A minibinder for a bacterial glycerophosphodiester phosphodiesterase

The surface covered by this minibinder lies on a glycerophosphodiester phosphodiesterase from Gammaproteobacteria. It takes in the end of a helix near the enzyme's N-terminus, several loops and the C-terminal region, and it mixes charged side chains with exposed backbone and nonpolar patches.

The target sequence was: MLVIAHRGASAIAPENTLMAIEKAIDMGVDGIEIDVHGVDGEVIVIHDRWLHRTTNGKGRISDLSFAELRKLDAGQGQQIPTLWEVMSLVSGRCSLNIELKGISDVIPILRLVDSAVAELGFSPNQFLLSSFNHHLLFEIKQIRPDLQVGALTASCPLDYAAFAVALHAYSVHIELNFVNPAFVADAKEKGLQVYVYTVDELPDMEMLASWGVDGIFTNVPDRALNFRDNPRLTDVSAAVLISD

The starting binder, 67 residues long, was: MSKEAKQELREIIAAAEAADASGDPAERDRIRRFMRDQFYKIAKKYPDLYRLARRLYNSQARKYGLL

A model of the two together, with the target as the first chain:
């Protein structure tokens, strides 16, 4: 079961900041999830369309210019990052799940993905473009059928994962309160990866692993990694590395 | 596992021992970042060793108080 840092290591650093992302990298995560909005032809990394929950700013993202947004404190002196700054920090070490929030034009994101593959040591399959707006995912797949998309739902649809198949999605991303064994089994039978968000409690991680869930988004990636991997190296594995 | 893969994994162990021997917090943090980057390099180069490399990195870094 993959461990994906939800907005970075957001339990110990400000969400969607370079600090939260670096701490997730330091933990050895399988991937990092971030949220993006478009402003003044730039792509910025923030979850809410309103500034006051995560920044010292007031009003909406759309009420400020890019230059004004960059002056805000997003917690502990961190700026609101650009997508390129996040890509540069990650530098192909792990996968990057980019959730499209306030995006009206997908082309800038697709260009940044191509530049990151060319310049930053990413492979194309390390990117996953996700959204609750399935129309954006459909548009991405029309322009770039080679790129992986993830279809989010905060519901238990009557026909389960059928919407994700219709999108030619790589994955379905299911909210924790709506996931069940039948939903997981349906998605896997359709050849989809199954990711669940947001999973912070050990009993839920154990349950989801037992259902064959392929990945989780978590605010506590260190807890999830410790549960999955046991931090103690086995005596056999250590002996193999030390012995000639 | 190949001799090359064994040697690249051993570099994590050697780095952890060097960090343990250092009294300089800045040097210890530089070595921790090296160990982290070496883990991800191994994971990309040898995808089948990802879990072993992550366990080794975390075990060594925790053993010497680097995480």
């Amino acid at each position: 079961m993959l461990v994906i840092a939800h907005r970075g290591a957001s339990a110990i650093a400000p969400e969607n900041t370079l600090m939260a992302i670096e701490k997730a990298i330091d933990m050895g995560v399988d991937g990092i999830e971030i949220d993006v909005h478009g402003v003044d032809g730039e792509v910025i990394v923030i979850h809410d369309r309103w500034l006051h929950r995560t920044t010292n700013g007031k009003g909406r993202i759309s009420d400020l210019s890019f230059a004004e947004l960059r002056k805000l404190d997003a917690g502990q002196g961190q700026q609101i990052p650009t997508l390129w700054e996040v890509m540069s920090l990650v530098s192909g070490r792990c996968s990057l799940n980019i959730e499209l929030k306030g995006i009206s034009d997908v082309i800038p994101i697709l260009r940044l993905v191509d530049s990151a593959v060319a310049e930053l040591g990413f492979s194309p399959n390390q990117f996953l473009l996700s959204s609750f707006n399935h129309h954006l995912l459909f548009e991405i797949k029309q322009i770039r059928p080679d790129l992986q998309v993830g279809a989010l739902t905060a519901s238990c649809p009557l026909d389960y994962a059928a919407f994700a198949v219709a999108l030619h999605a790589y994955s379905v991303h299911i909210e924790l309160n709506f996931v069940n064994p039948a939903f997981v089994a349906d998605a896997k039978e359709k050849g989809l990866q199954v990711y669940v968000y947001t999973v912070d409690e050990l009993p839920d991680m154990e349950m989801l692993a037992s259902w064959g869930v392929d990945g989780i988004f978590t605010n506590v990636p260190d807890r999830a990694l410790n549960f999955r991997d046991n931090p103690r190296l086995t005596d056999v594995s250590a002996a193999v590395l030390i012995s000639d | 596992m190949s001799k090359e893969a064994k040697q690249e994994l051993r570099e994590i162990i050697a780095a952890a021992e060097a960090a343990d021997a250092s009294g300089d917090p800045a040097e210890r943090d530089r070595i921790r970042r090296f160990m982290r980057d070496q883990f991800y390099k191994i994971a990309k180069k040898y995808p089948d060793l990802y879990r072993l490399a992550r366990r080794l990195y975390n075990s060594q870094a925790r053993k010497y108080g680097l995480l």

Each trial made one or two replacements in the binder and was compared with the best design so far. All structures and outcomes here were computed, and none was checked by experiment.

Trial 1 made the replacement R62Y in the binder's third helix, and it was predicted to bind worse. The arginine had only grazed target N226. The model could not place the tyrosine variant reliably, and so faint a contact did not explain the drop.

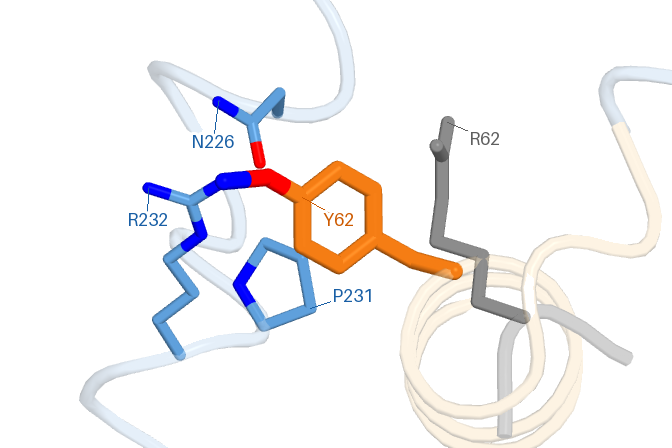
R62Y near target N226, P231 and R232, with the old side chain in gray, the new one in orange and target residues in blue. The close-ups each come from a single predicted structure, whose polar contacts are dashed; only those that persist from model to model count as bonds in the text.

Trial 2 combined Y40S in the second helix with L56V in the third, and the pair underperformed in silico. Y40 had hydrogen-bonded to the backbone of target I25 and V29 while resting against I25, G28 and R93. Binder L56 had no consistent partner. Losing the tyrosine was a plausible cause, but the variant's position was uncertain and the two effects could not be separated.

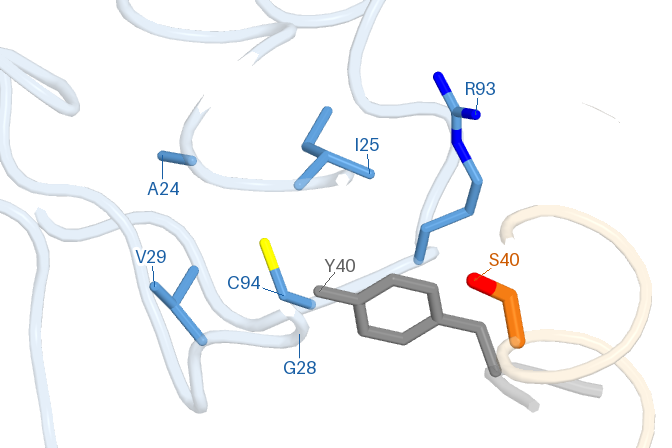
Y40S beside target I25, G28, V29 and R93.

With R36G, trial 3 gave a design that was less likely to bind, by the model. From the second helix, R36 had lain against target I25 and D26 and formed a salt bridge with D26, despite the nearby positive charge of target R93. Glycine has no side chain for either job, and no dependable complex emerged.

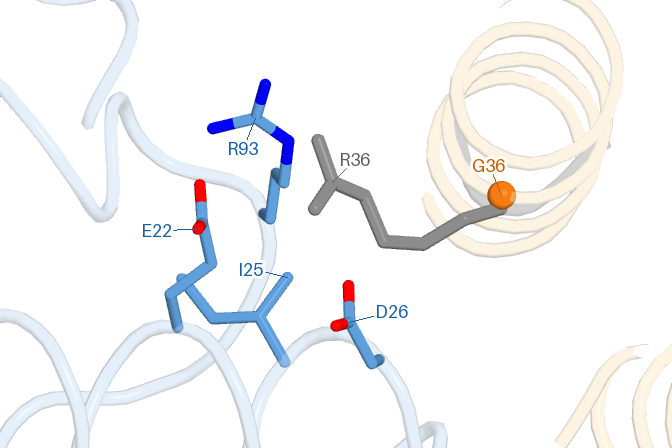
R36G overlaid on the earlier design's pose, near target I25, D26 and R93.

Trial 4 paired L56V with N58R, both in the third helix, and was predicted to bind far better. V56 lightly touched target A238. Where N58 had only brushed target M27, the longer arginine donated a hydrogen bond to the backbone of target D26. Nearby contacts also shifted, with binder R51 settling against target R228. Neither replacement could take sole credit, and both were carried forward.

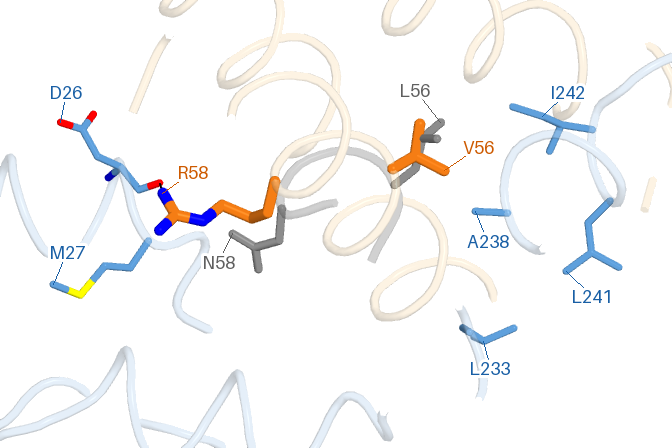
L56V and N58R with target D26, M27 and A238.

In trial 5, L9M in the first helix underperformed the new best design so far by a wide margin in silico. L9 had made a nonpolar contact with target I242. Branched leucine may have fitted there better than the longer, more flexible methionine, though the variant's placement was too uncertain to tell.

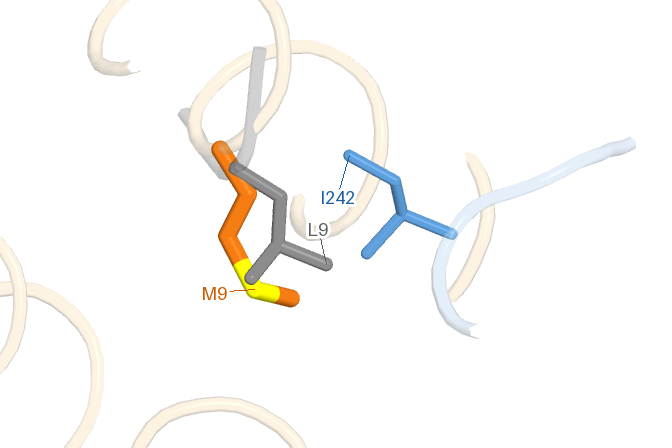
L9M next to target I242.

R36K, in trial 6, was predicted to bind far worse. Lysine kept the positive charge, yet the model found no convincing arrangement for it. Charge alone thus seemed insufficient, and the contacts with target I25 and D26 probably depended on arginine's reach and its flat, hydrogen-bonding guanidinium group.

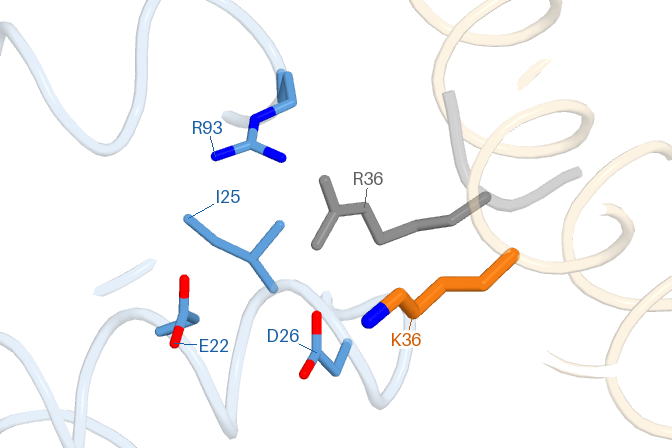
R36K among target E22, I25, D26 and R93.

Trial 7 introduced R54Y in the third helix, leaving the design much less likely to bind, by the model. R54 had formed a salt bridge with target D229 and a hydrogen bond to the backbone of M27. Tyrosine lay against target L225 and D229 but made neither bond, and binder Y50 and R58 lost backbone hydrogen bonds too. Despite new bonds elsewhere, a neutral ring appeared to be a poor match for this acidic spot.

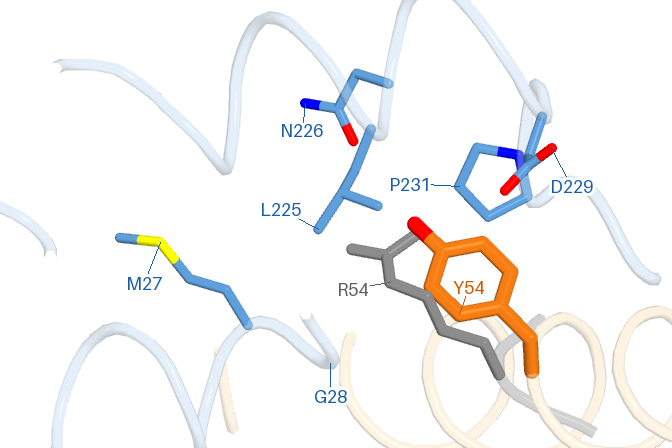
R54Y with target M27, G28, L225 and D229.

Trial 8 made R36A and Y40I together and greatly underperformed in silico. Neither nonpolar side chain could supply the old salt bridge to target D26 or the hydrogen bonds to the backbone of target I25 and V29. The complex could not be modelled with confidence, and each replacement's share remained unknown.

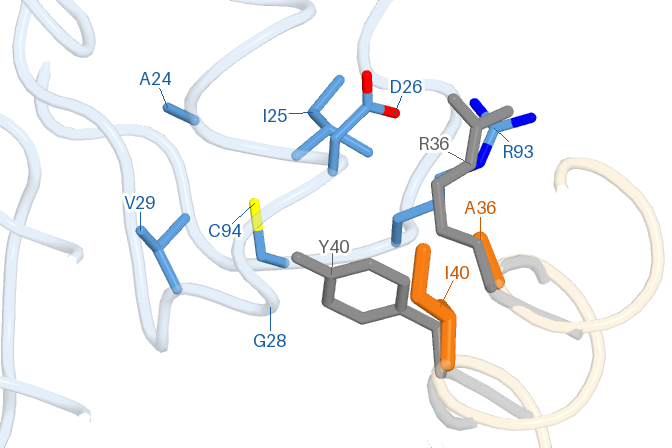
R36A and Y40I overlaid on the earlier design's pose, with target I25, D26, V29 and R93.

K6R, in trial 9, was predicted to bind about as well as the best design so far. Both residues reached from the first helix to form a salt bridge with target D244, suggesting that either positive group would serve. Arginine's extra packing there brought no clear benefit, so K6 stayed.

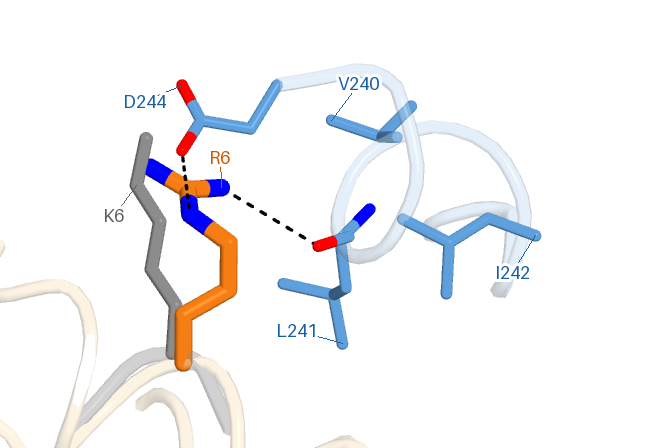
K6R near target L241, I242 and D244.

Trial 10 placed S59E in the third helix, and it outperformed the best design so far in silico. Serine had scarcely reached target D235, whereas glutamate lay against target A238 and hydrogen-bonded to its backbone. Binder I13 and L52 gained packing on target A239 and L241, and binder R54 gained a salt bridge with target D30, although binder Y50 lost its backbone hydrogen bonds. The longer side chain may have helped seat the target's C-terminal helix. S59E was kept.

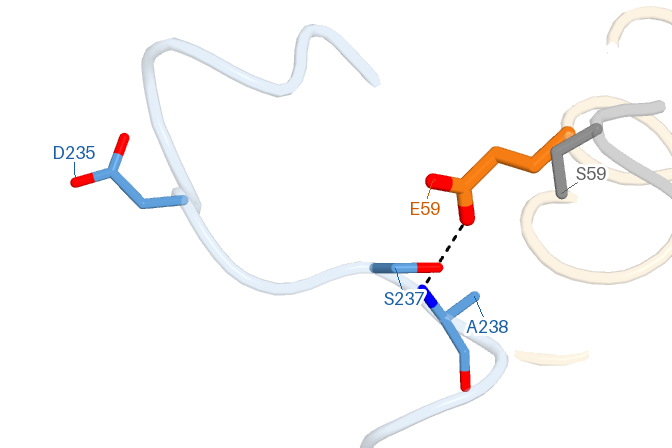
S59E beside target D235, S237 and A238.

In trial 11, R36Y made binding far less likely, by the model. Tyrosine offered bulk but no positive charge for target D26, and the variant had no well-defined position on the target. Like glycine and lysine, it apparently could not reproduce arginine's combination of packing and charge pairing.

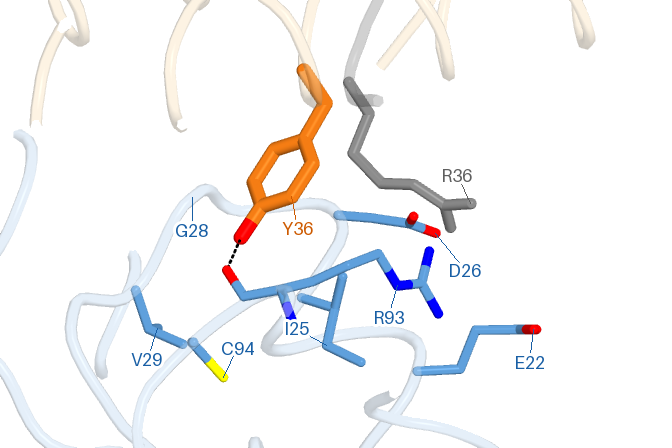
R36Y with target I25, D26 and R93.

Trial 12 tested Y40F, which was predicted to bind far worse. The ring still rested on target I25 and R93, but the contact with G28 was gone, as were the hydrogen bonds to the backbone of I25 and V29. Phenylalanine lacks only tyrosine's hydroxyl, so that group was probably an important anchor.

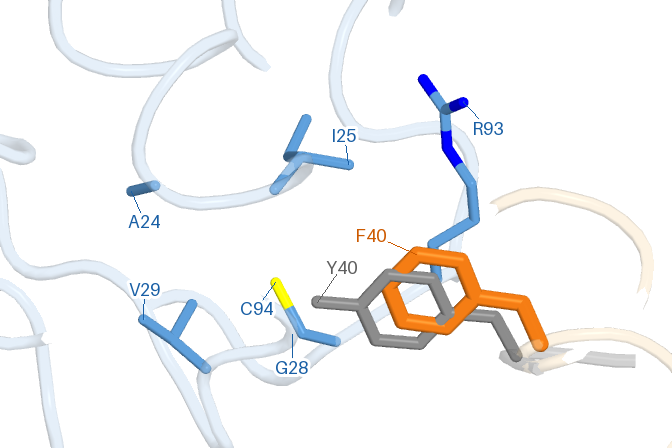
Y40F against target I25, G28, V29 and R93.

Y50K, in trial 13, was predicted to bind better. This third-helix tyrosine had hydrogen-bonded to target D30, and lysine turned that contact into a salt bridge. A positive amine likely suited the negative carboxylate better than a neutral hydroxyl did. Y50K joined L56V, N58R and S59E in the best design so far.

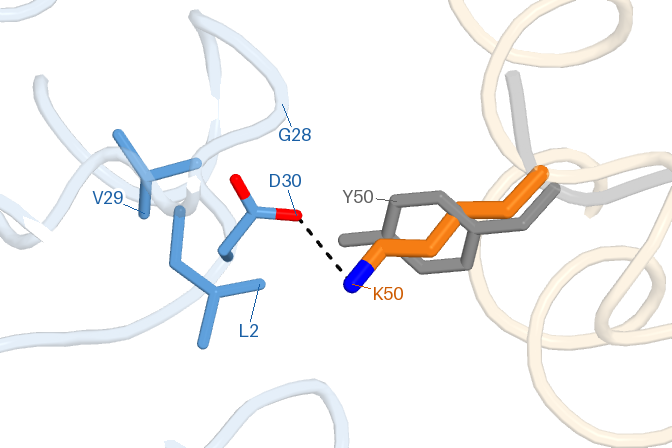
Y50K near target G28, V29 and D30.

Trial 14 made D37I in the second helix and underperformed heavily in silico. D37 had formed a salt bridge with target R93, which isoleucine cannot do, and the model gave no trustworthy placement. The aspartate may also have eased the repulsion between target R93 and binder R36.

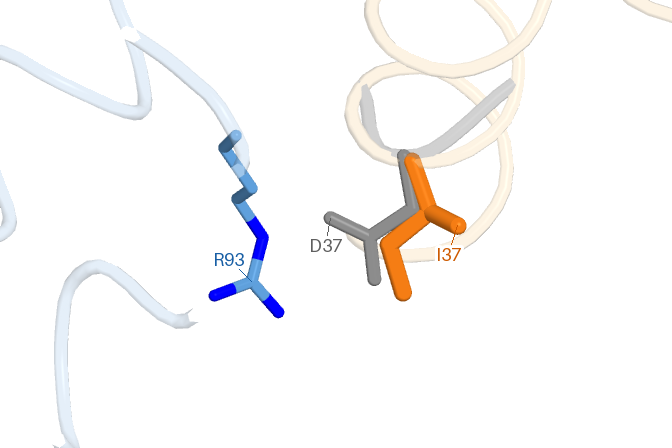
D37I overlaid on the earlier design's pose, beside target R93.

K44R, in trial 15, left predicted binding essentially unchanged and was not kept. From the second helix, lysine had hydrogen-bonded to the backbone of target G92 and G121. Arginine held only the bond to G92, which suggested that the other was dispensable.

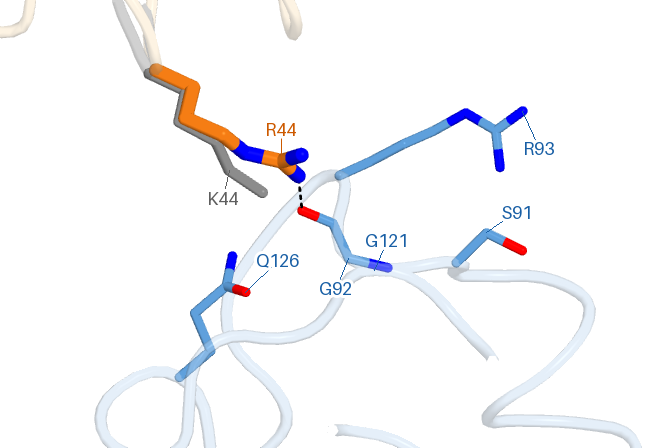
K44R with target G92, G121 and Q126.

Trial 16 returned to Y40F, now in the design carrying K50, and it was less likely to bind, by the model. This time the ring kept its packing on target I25, G28 and R93, but its two backbone hydrogen bonds again disappeared, along with the bond from binder K44 to target G92. Packing alone did not seem to make up for the hydroxyl.

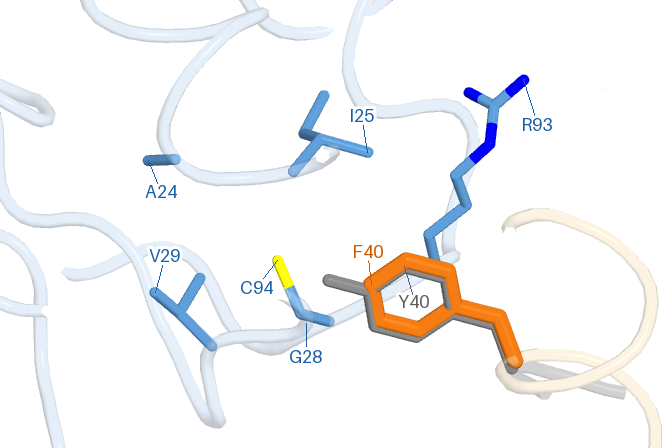
Y40F surrounded by target I25, G28, V29 and R93.

In trial 17, R62D performed on a par with the best design so far in silico. By then R62 had a salt bridge with target D222 and a hydrogen bond to N226, while aspartate made no lasting contact. Those bonds evidently added little to the prediction, which left the earlier tyrosine result unexplained. R62 was retained.

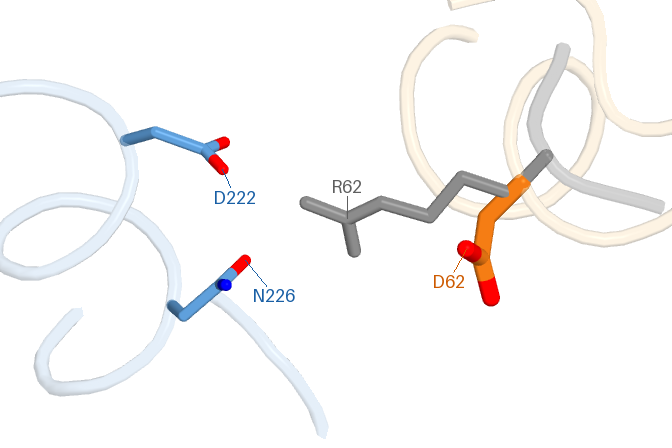
R62D near target D222 and N226.

R58M, in trial 18, was predicted to bind worse. R58 had formed a salt bridge with target D222, hydrogen-bonded to N226 and the backbone of M27, and leaned on L225. Methionine merely rested against target M27, and binder R62 lost its own bridge to target D222. A long nonpolar chain apparently could not stand in for this polar network.

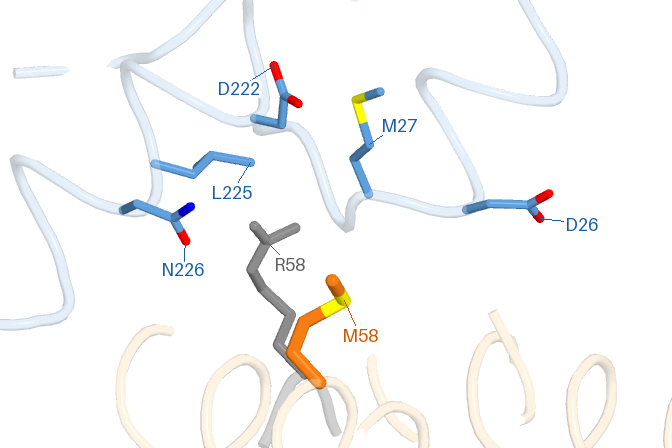
R58M with target M27, D222, L225 and N226.

The best design overall came from trial 13. It carried L56V, N58R, S59E and Y50K, had a confidently modelled interface, and was predicted to bind far better than the start.

Its sequence was: MSKEAKQELREIIAAAEAADASGDPAERDRIRRFMRDQFYKIAKKYPDLKRLARRVYREQARKYGLL

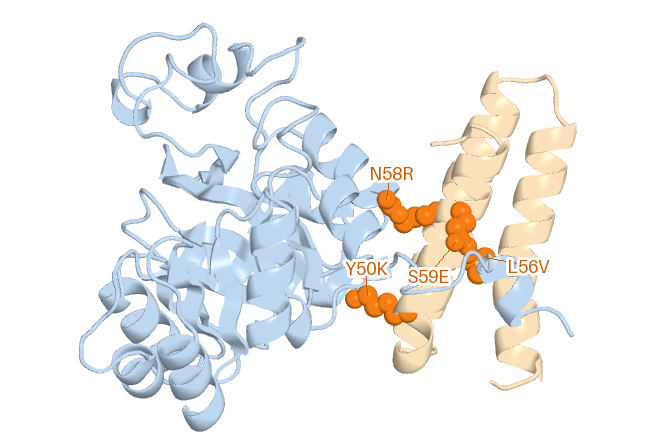
The whole final complex, with the target in pale blue, the binder in pale orange and the side chains that differ from the start as orange spheres.

Against this target, the predictions favored a second helix with arginine at 36 for target D26, aspartate at 37 for target R93, and tyrosine at 40, whose hydroxyl reached the backbone of target I25 and V29. On the third helix they favored long positive side chains facing the target's aspartates: lysine at 50 for D30, arginine at 54 for D30 and D229, and arginine at 58 for D222. Along the target's C-terminal helix, they preferred binder leucine at 9 against I242 and glutamate at 59 against A238, while valine at 56 was never tested alone.

The model tolerated lysine or arginine at binder positions 6 and 44, and aspartate at 62, though tyrosine there fared worse. It argued against methionine at 9, removing the hydroxyl at 40, putting neutral residues at 36, 37, 54 or 58, and treating lysine as a substitute for arginine at 36.